The surface covered by this nanobody was mostly helical, with a phenylalanine contributed by a loop, and it mixed aliphatic and aromatic side chains with lysines and acidic residues. It belonged to a bacterial tetratricopeptide repeat-containing protein, of which the sequence used here may be a single domain.

Target sequence: MPRIVILEDPLSAREHNNLGVAYEKKGKLELAEKEYRKAIKKDKNWDIPYFNLGNIYFKKKEYRKAEEYYRKAIQLNPKNSDAMNNLSYLLYLQGKIDEAYRLIKRAISIKFKPEYIDTLKEIEEKIYESN

Starting nanobody: QVQLVESGGGLVQAGGSLRLACIASGRTSRIRAMAWFRQAPGKEREFVAAIRILSGITYYGESVKGRFTISRDNAKNTVYLQMNRLKPEDTAVYFCAAETKASSNLDEPSKYGFWGQGTQVTVSS

Modelled complex:
Amino acid sequence: MPRIVILEDPLSAREHNNLGVAYEKKGKLELAEKEYRKAIKKDKNWDIPYFNLGNIYFKKKEYRKAEEYYRKAIQLNPKNSDAMNNLSYLLYLQGKIDEAYRLIKRAISIKFKPEYIDTLKEIEEKIYESN
Amino acid sequence: QVQLVESGGGLVQAGGSLRLACIASGRTSRIRAMAWFRQAPGKEREFVAAIRILSGITYYGESVKGRFTISRDNAKNTVYLQMNRLKPEDTAVYFCAAETKASSNLDEPSKYGFWGQGTQVTVSS
């Protein structure tokens, strides 16, 4: 055998992402992160693994990284309203109220979810307090 | 604290239009949302439409969606209900309501602490 055969990763981007979600549900955040990165390697233009990485970093309180991944998810899919909601809440926590407000309104205009209204209410109360 | 006065009701033929107004006075800076409800004789109060004052996000009851439009003029502390393509089943007393505590469900009357006296809308066939 003059050549060593390297077994390729047989899983699709979606299968890696699903495995990441399963690890995340079990609280195995490092394993989840690894699988989401493998999903990205298989399909770098798919928004969902970037959104999921954003959630991983948000749970780890690594907010700068969480923001980076949420913004990438939105760049890849301008209709990803969940990423908009999570980024909006993160910006709100950072005191970037005007940007947070614009972003949550975009999320709601795309899709209605009670979680988005919860985020909206927190931002609006902050605006009311400053007036 | 907050007083609400409706106007614009009246008699109209089916297929016609009316525009209701609700003027808020008093501690209007506390108002988070305003809504229209209606009550026909012998029926329970029905949600018609609501608007969040700051964001302008609107909500509609299924029976009026596509025909009615709620809007606001914050400078005048006024909310409007444009009612198009009116039907006899739209006949009711229309009430303006306001809430001063943000809530997720704007279609429930219990969420509103302030109410107008109502304005009659009658749609003849």
């Amino acid at each position: 055998m003059p050549r060593i055969v390297i077994l390729e990763d047989p899983l699709s981007a979606r299968e890696h992402n699903n495995l990441g979600v399963a690890y995340e549900k079990k609280g195995k955040l490092e394993l989840a992160e690894k699988e989401y990165r493998k999903a990205i390697k298989k399909d770098k233009n798919w928004d969902i693994p970037y959104f999921n990485l954003g959630n991983i970093y948000f749970k780890k309180k690594e907010y700068r990284k969480a923001e980076e991944y949420y913004r990438k998810a939105i760049q890849l899919n301008p209709k990803n309203s969940d990423a908009m909601n999570n980024l909006s809440y993160l910006l709100y926590l950072q005191g970037k109220i005007d940007e947070a407000y614009r972003l949550i309104k975009r999320a709601i205009s795309i899709k209605f979810k009670p979680e988005y209204i919860d985020t909206l209410k927190e931002i609006e109360e902050k605006i009311y307090e400053s007036n | 604290q907050v007083q609400l006065v409706e106007s614009g009701g009246g008699l109209v033929q089916a297929g016609g239009s009316l525009r209701l107004a609700c003027i808020a006075s008093g501690r209007t800076s506390r108002i988070r949302a305003m809504a229209w409800f209606r009550q026909a004789p012998g029926k329970e109060r029905e949600f018609v439409a609501a608007i969040r004052i700051l964001s302008g996000i609107t909500y509609y009851g299924e029976s009026v969606k596509g025909r009615f439009t709620i809007s606001r003029d914050n400078a005048k502390n006024t909310v409007y209900l444009q009612m198009n393509r009116l039907k006899p089943e739209d006949t009711a007393v229309y009430f303006c309501a306001a809430e001063t505590k943000a809530s997720s469900n704007l279609d429930e009357p219990s969420k509103y602490g302030f109410w107008g006296q109502g304005t009659q809308v009658t749609v003849s066939s």

Residues were numbered sequentially along each chain, not by an antibody scheme. Every structure and outcome was a computational prediction, and none was measured in a laboratory.

At the start, the binder's CDR1 met target Tyr128 through a backbone hydrogen bond from Ile31 and through Arg32, which also formed a salt bridge with target Glu125. In CDR2, Leu54 lay against target Tyr101, Glu124, Ile127 and Tyr128, Ser55 hydrogen-bonded to target Tyr101 and Glu124, Ile57 touched target Ile108, and Tyr59 rested on target Phe112. In CDR3, Ala102 sat against target Lys121, and Ser104 hydrogen-bonded to target Asp118. All mutations were in the binder, and each variant was built on and compared with the best design so far, called the reference.

Evaluation of Arg32→His/Ser103→Phe placed it below the reference in predicted binding. Arg32 had engaged target Glu125 and Tyr128, whereas Ser103 had only grazed target Lys121. The variant could not be placed reliably on the target, so its contacts were unknown. Histidine, shorter and mostly neutral, may have failed to keep the salt bridge, but the bulky phenylalanine could also have contributed.

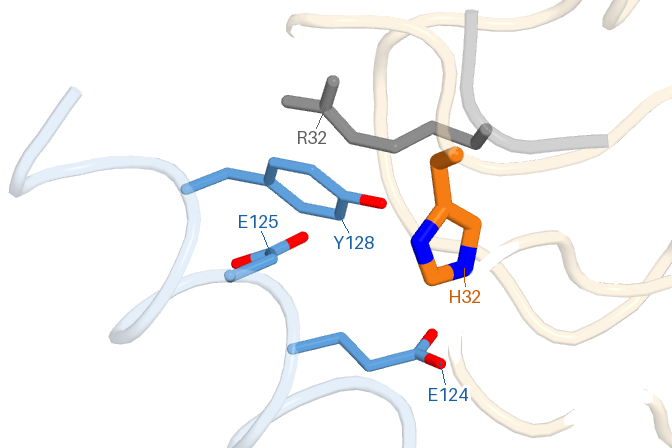
Arg32→His beside target Glu124, Glu125 and Tyr128, with the old side chain in gray, the new one in orange and target residues in blue. The close-ups each come from a single predicted structure, whose polar contacts are dashed; the text counts only contacts that most of the models share.

With Leu106→Phe swapped in, the nanobody ended up a stronger predicted binder. In CDR3, Leu106 had made no consistent contact, while the new ring packed against target Phe112, plausibly because a larger, flat side chain could reach that aromatic surface. Elsewhere, binder Arg52 gained packing and a salt bridge with target Glu124, and packing against target Tyr101 passed from binder Leu54 to Ser55. This variant became the reference.

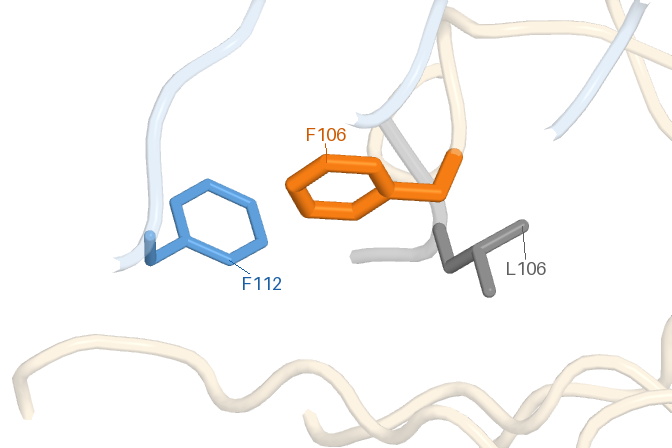
Leu106→Phe shown with target Phe112.

Introduced into this new reference, Arg52→Ile was a large setback for predicted binding. The CDR2 arginine had lain against target Glu124 and paired with its charge, and no dependable binding arrangement emerged without it. Isoleucine could not form that salt bridge, and in this background nothing apparently made up for the loss.

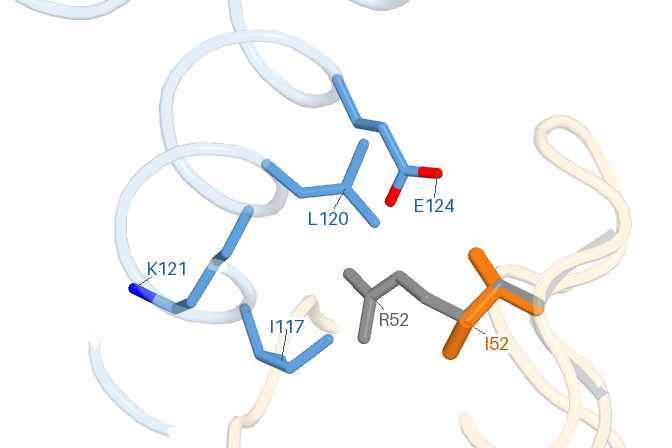
Arg52→Ile laid onto the earlier design's pose, with target Ile117, Leu120, Lys121 and Glu124.

The variant Arg32→Ser/Ser103→Gly gave a large loss of predicted affinity, and its position on the target was uncertain. Serine offered neither the charge that arginine had presented to target Glu125 nor the long chain it had laid on target Tyr128. Glycine replaced a residue only marginally in touch with target Lys121, but it might have loosened CDR3, so the two effects could not be separated.

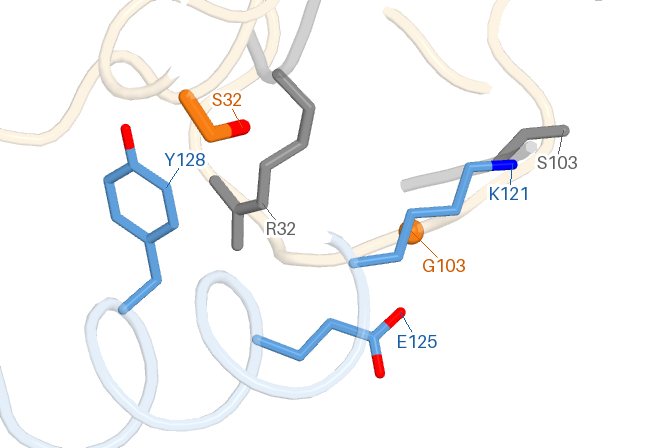
Arg32→Ser/Ser103→Gly near target Lys121, Glu125 and Tyr128.

In the model, Arg32→Ile/Ala102→Asp appeared to leave the nanobody much worse at binding. No trustworthy complex was obtained. Besides removing the Arg32 salt bridge, the pair put a carboxylate where alanine had packed against target Lys121 and Glu125. Aspartate might have suited the lysine, but it could equally have been repelled by the glutamate, now deprived of its arginine partner.

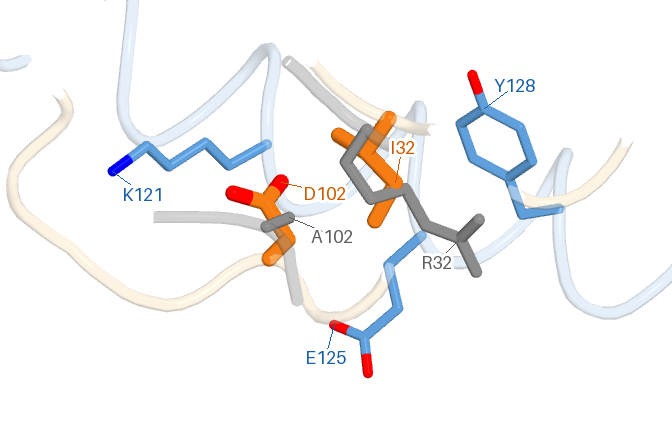
Arg32→Ile/Ala102→Asp with target Lys121, Glu125 and Tyr128.

The calculations put Arg32→Tyr/Phe106→Gly below the reference. The original residues had held separate parts of the site, Arg32 at target Glu125 and Tyr128, and Phe106 at target Phe112. The variant's contacts were unresolved, but tyrosine lacked the positive charge and glycine had no side chain to pack, so either mutation could have been costly.

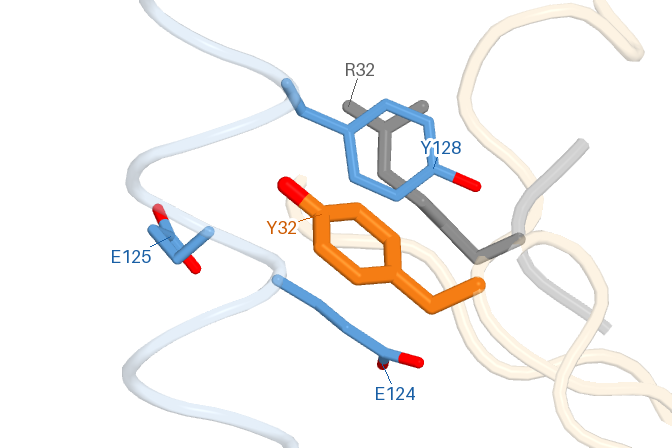
Arg32→Tyr alongside target Glu124, Glu125 and Tyr128.

Swapping in Ala102→Pro/Ser104→Phe produced a much weaker predicted binder, with no well-defined placement. Ala102 had touched target Lys121 and Glu125, and Ser104 had hydrogen-bonded to target Asp118. Proline may have distorted the CDR3 backbone, while phenylalanine removed the serine hydroxyl and demanded more room. Neither was tested alone.

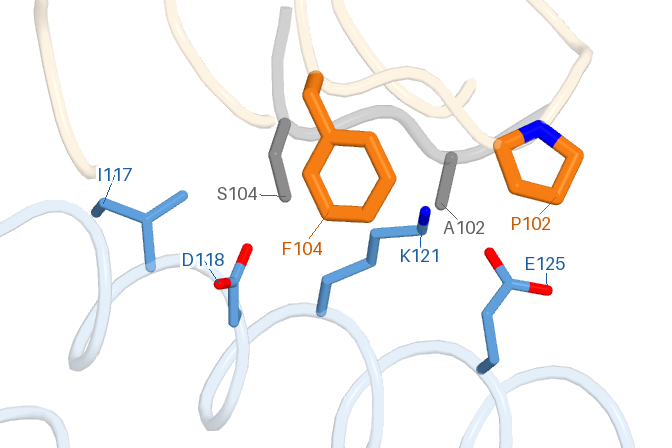
Ala102→Pro/Ser104→Phe among target Ile117, Asp118, Lys121 and Glu125.

On its own, Arg32→Asp was a severe setback for modelled binding. A long, positive side chain that had bridged to target Glu125 and leaned on target Tyr128 became a short, negative one. The complex was too uncertain to inspect, but lost packing and charge repulsion were reasonable inferences. Here the cost could be assigned to position 32 itself.

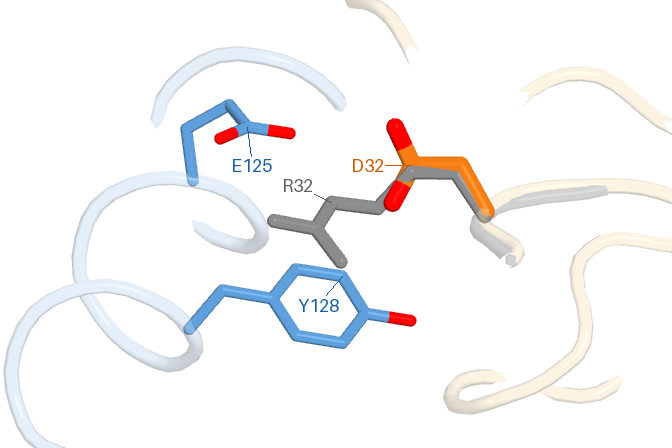
Arg32→Asp superimposed on the earlier design's pose, beside target Glu125 and Tyr128.

For the variant Arg32→Tyr/Ile57→Leu, predicted affinity fell sharply. Ile57 had packed against target Ile108 and Leu120, and leucine kept its hydrophobic character while moving the branch point. Tyrosine could in principle have stacked on target Tyr128, but could not replace the ionic pairing with target Glu125. Without a reliable structure, the share of each mutation remained open.

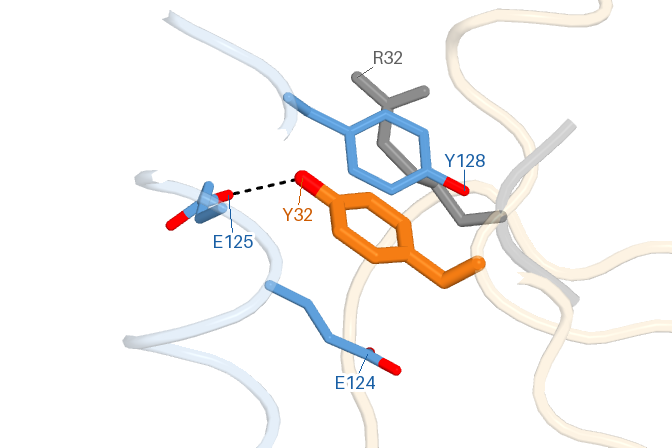
Arg32→Tyr in the neighborhood of target Glu124, Glu125 and Tyr128.

As modelled, Arg32→Phe/Ala102→Arg left the nanobody far less able to bind, and its orientation was unsettled. The pair removed one arginine from target Glu125 and added another at a position that had touched both that glutamate and target Lys121. Relocating the charge evidently did not compensate, perhaps because the geometry differed or the lysine repelled it.

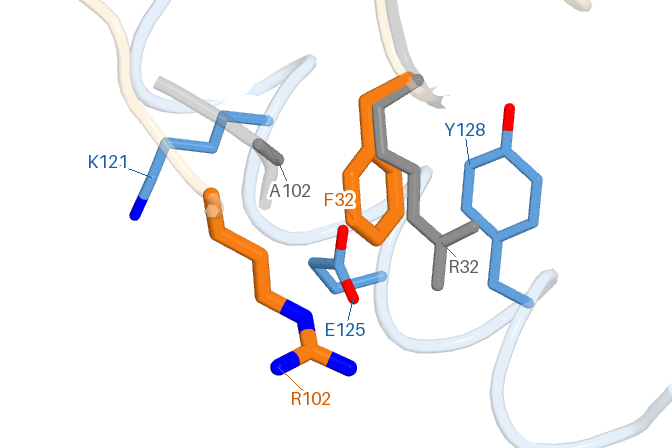
Arg32→Phe/Ala102→Arg laid onto the earlier design's pose, with target Lys121, Glu125 and Tyr128.

Assessed against the target, Ser55→Val came out far below the reference in predicted binding. The small CDR2 serine had fitted against target Tyr101 and Leu120 while hydrogen-bonding to target Glu124. Valine yielded no credible complex, possibly because it both lacked the hydroxyl and added branched bulk close to the backbone.

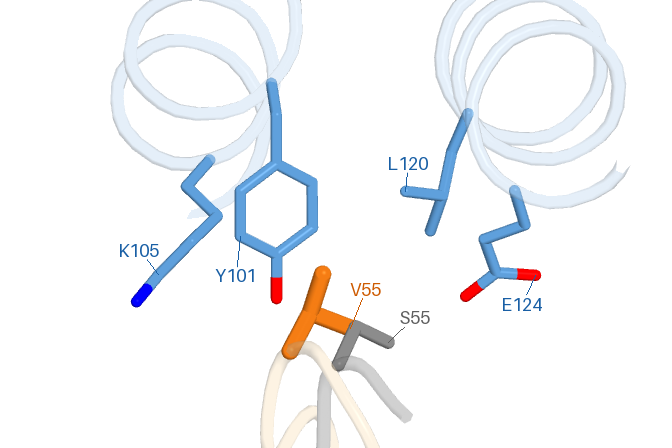
Ser55→Val with target Tyr101, Lys105, Leu120 and Glu124.

With Arg52→Asn in place, the nanobody ended up a far weaker binder in the prediction. Its new contacts could not be established. Asparagine was polar but short and uncharged, so, like isoleucine, it could not reproduce the salt bridge to target Glu124 on which this reference seemed to depend.

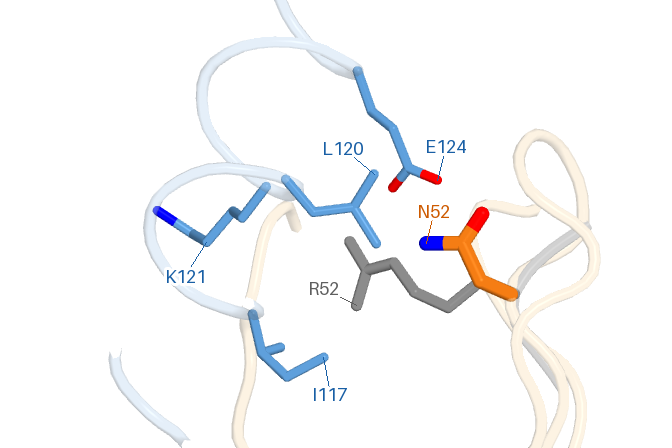
Arg52→Asn overlaid on the earlier design's pose, near target Ile117, Leu120, Lys121 and Glu124.

Introduced into the same reference, Ser55→Tyr was a major setback for computed binding and left the complex poorly defined. Tyrosine retained a hydroxyl but carried it much farther from the backbone than the serine that had bonded to target Glu124. Together with the valine result, this suggested limited room beside target Tyr101 and Leu120.

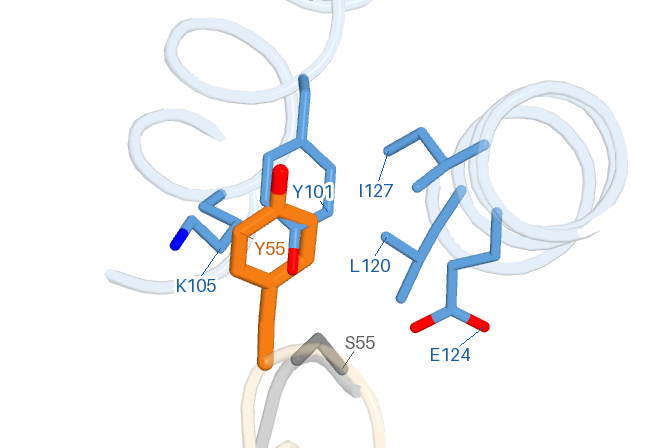
Ser55→Tyr laid onto the earlier design's pose, among target Tyr101, Lys105, Leu120, Glu124 and Ile127.

The variant Arg52→Ile/Ala102→Leu gave a large gain in predicted affinity and became the reference. Ile52 only brushed target Leu120 and Glu124, but where Ala102 had touched target Lys121 and Glu125, leucine packed against target Ile117, Leu120 and Lys121. Binder Ser104 also gained contact with target Pro114 and Ile117. In exchange, binder Ser55 lost its packing on target Tyr101 and a hydrogen bond to target Glu124, and binder Ile57 lost touch with target Leu120.

Because Arg52→Ile alone had done badly in the same background, Leu102 accounted for the reversal, probably by burying enough hydrophobic surface to outweigh the missing salt bridge. Whether Ile52 helped or was merely tolerated was unknown, since Leu102 was never paired with Arg52.

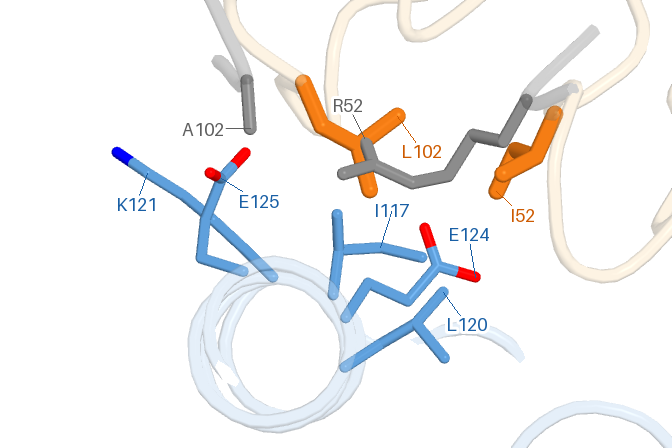
Arg52→Ile/Ala102→Leu with target Ile117, Leu120, Lys121, Glu124 and Glu125.

In the model, Tyr59→Phe/Ser104→Trp appeared to make the nanobody better at binding. Phe59 rested on target Phe112 as tyrosine had, while Trp104 kept the serine's contacts with target Pro114 and Ile117 and also reached target Phe112. Broader coverage of this nonpolar patch by the indole ring was a plausible explanation, although neither mutation was isolated. Both were carried into the new reference.

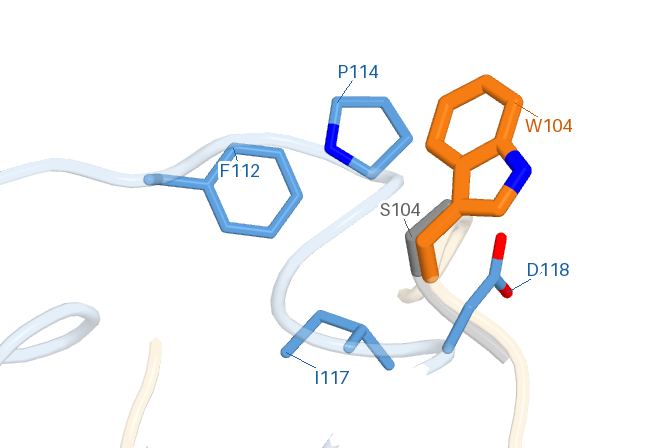
Ser104→Trp beside target Phe112, Pro114, Ile117 and Asp118.

The prediction for Ile57→Leu placed it below the reference. Leucine still packed against target Ile108, but the backbone hydrogen bond between binder Ser55 and target Glu124 disappeared. The contact at position 57 did not itself explain the decline, though the altered branching may have nudged the neighboring stretch of CDR2.

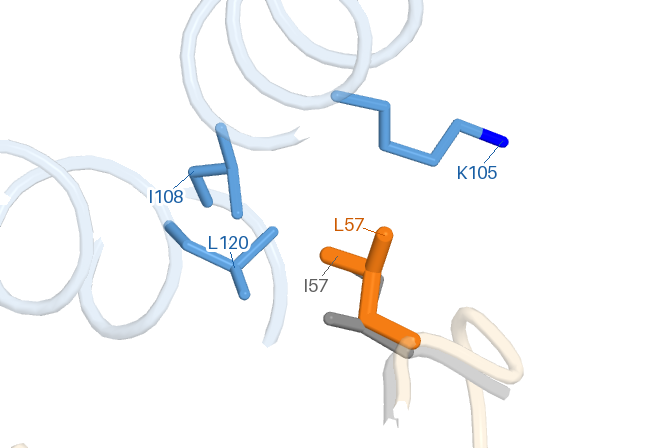
Ile57→Leu near target Lys105, Ile108 and Leu120.

Once Arg32→Leu/Phe106→Tyr was swapped in, the nanobody was expected to bind much more weakly and could no longer be positioned with confidence. Arg32 had still held target Glu125 and Tyr128, while Phe106 by now lay against target Ile117. Leucine removed the charge, and tyrosine may have brought a hydroxyl into nonpolar surroundings. Either could have contributed.

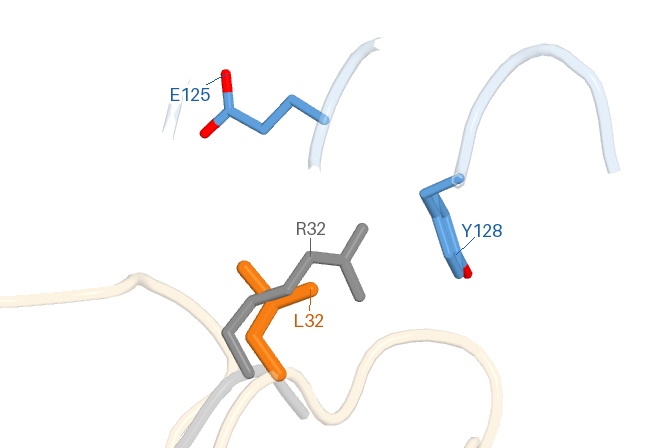
Arg32→Leu with target Glu125 and Tyr128.

The best design overall therefore carried Arg52→Ile/Tyr59→Phe/Ala102→Leu/Ser104→Trp/Leu106→Phe. It was predicted to bind far better than the starting nanobody, and its interface was modelled with confidence.

Final sequence: QVQLVESGGGLVQAGGSLRLACIASGRTSRIRAMAWFRQAPGKEREFVAAIIILSGITFYGESVKGRFTISRDNAKNTVYLQMNRLKPEDTAVYFCAAETKLSWNFDEPSKYGFWGQGTQVTVSS

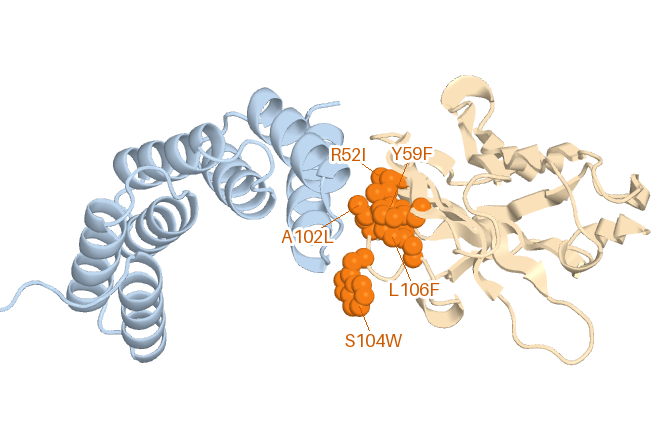
The whole final complex, with the target in pale blue, the binder in pale orange and the side chains that differ from the start as orange spheres.

Taken together, the predictions favored a binder that covered the target's nonpolar patch with large hydrophobic side chains. In CDR3, that meant leucine at 102 against target Ile117, Leu120 and Lys121, tryptophan at 104 across target Phe112, Pro114 and Ile117, and phenylalanine at 106 on target Ile117. In CDR2, they favored a small serine at 55, with backbone hydrogen bonds to target Tyr101 and Glu124, and isoleucine over leucine at 57 against target Ile108. An aromatic ring at binder position 59 stayed on target Phe112, and binder Leu54, which was never varied, covered target Glu124, Ile127 and Tyr128.

The predictions also favored keeping binder Arg32 on target Glu125 and Tyr128, since every variant that replaced it fared worse, although only aspartate was tested alone. They argued against larger residues at binder position 55 and, less directly, against a charge or proline at 102. The salt bridge from binder Arg52 to target Glu124 was worth keeping unless Leu102 was there to supply hydrophobic packing in its place.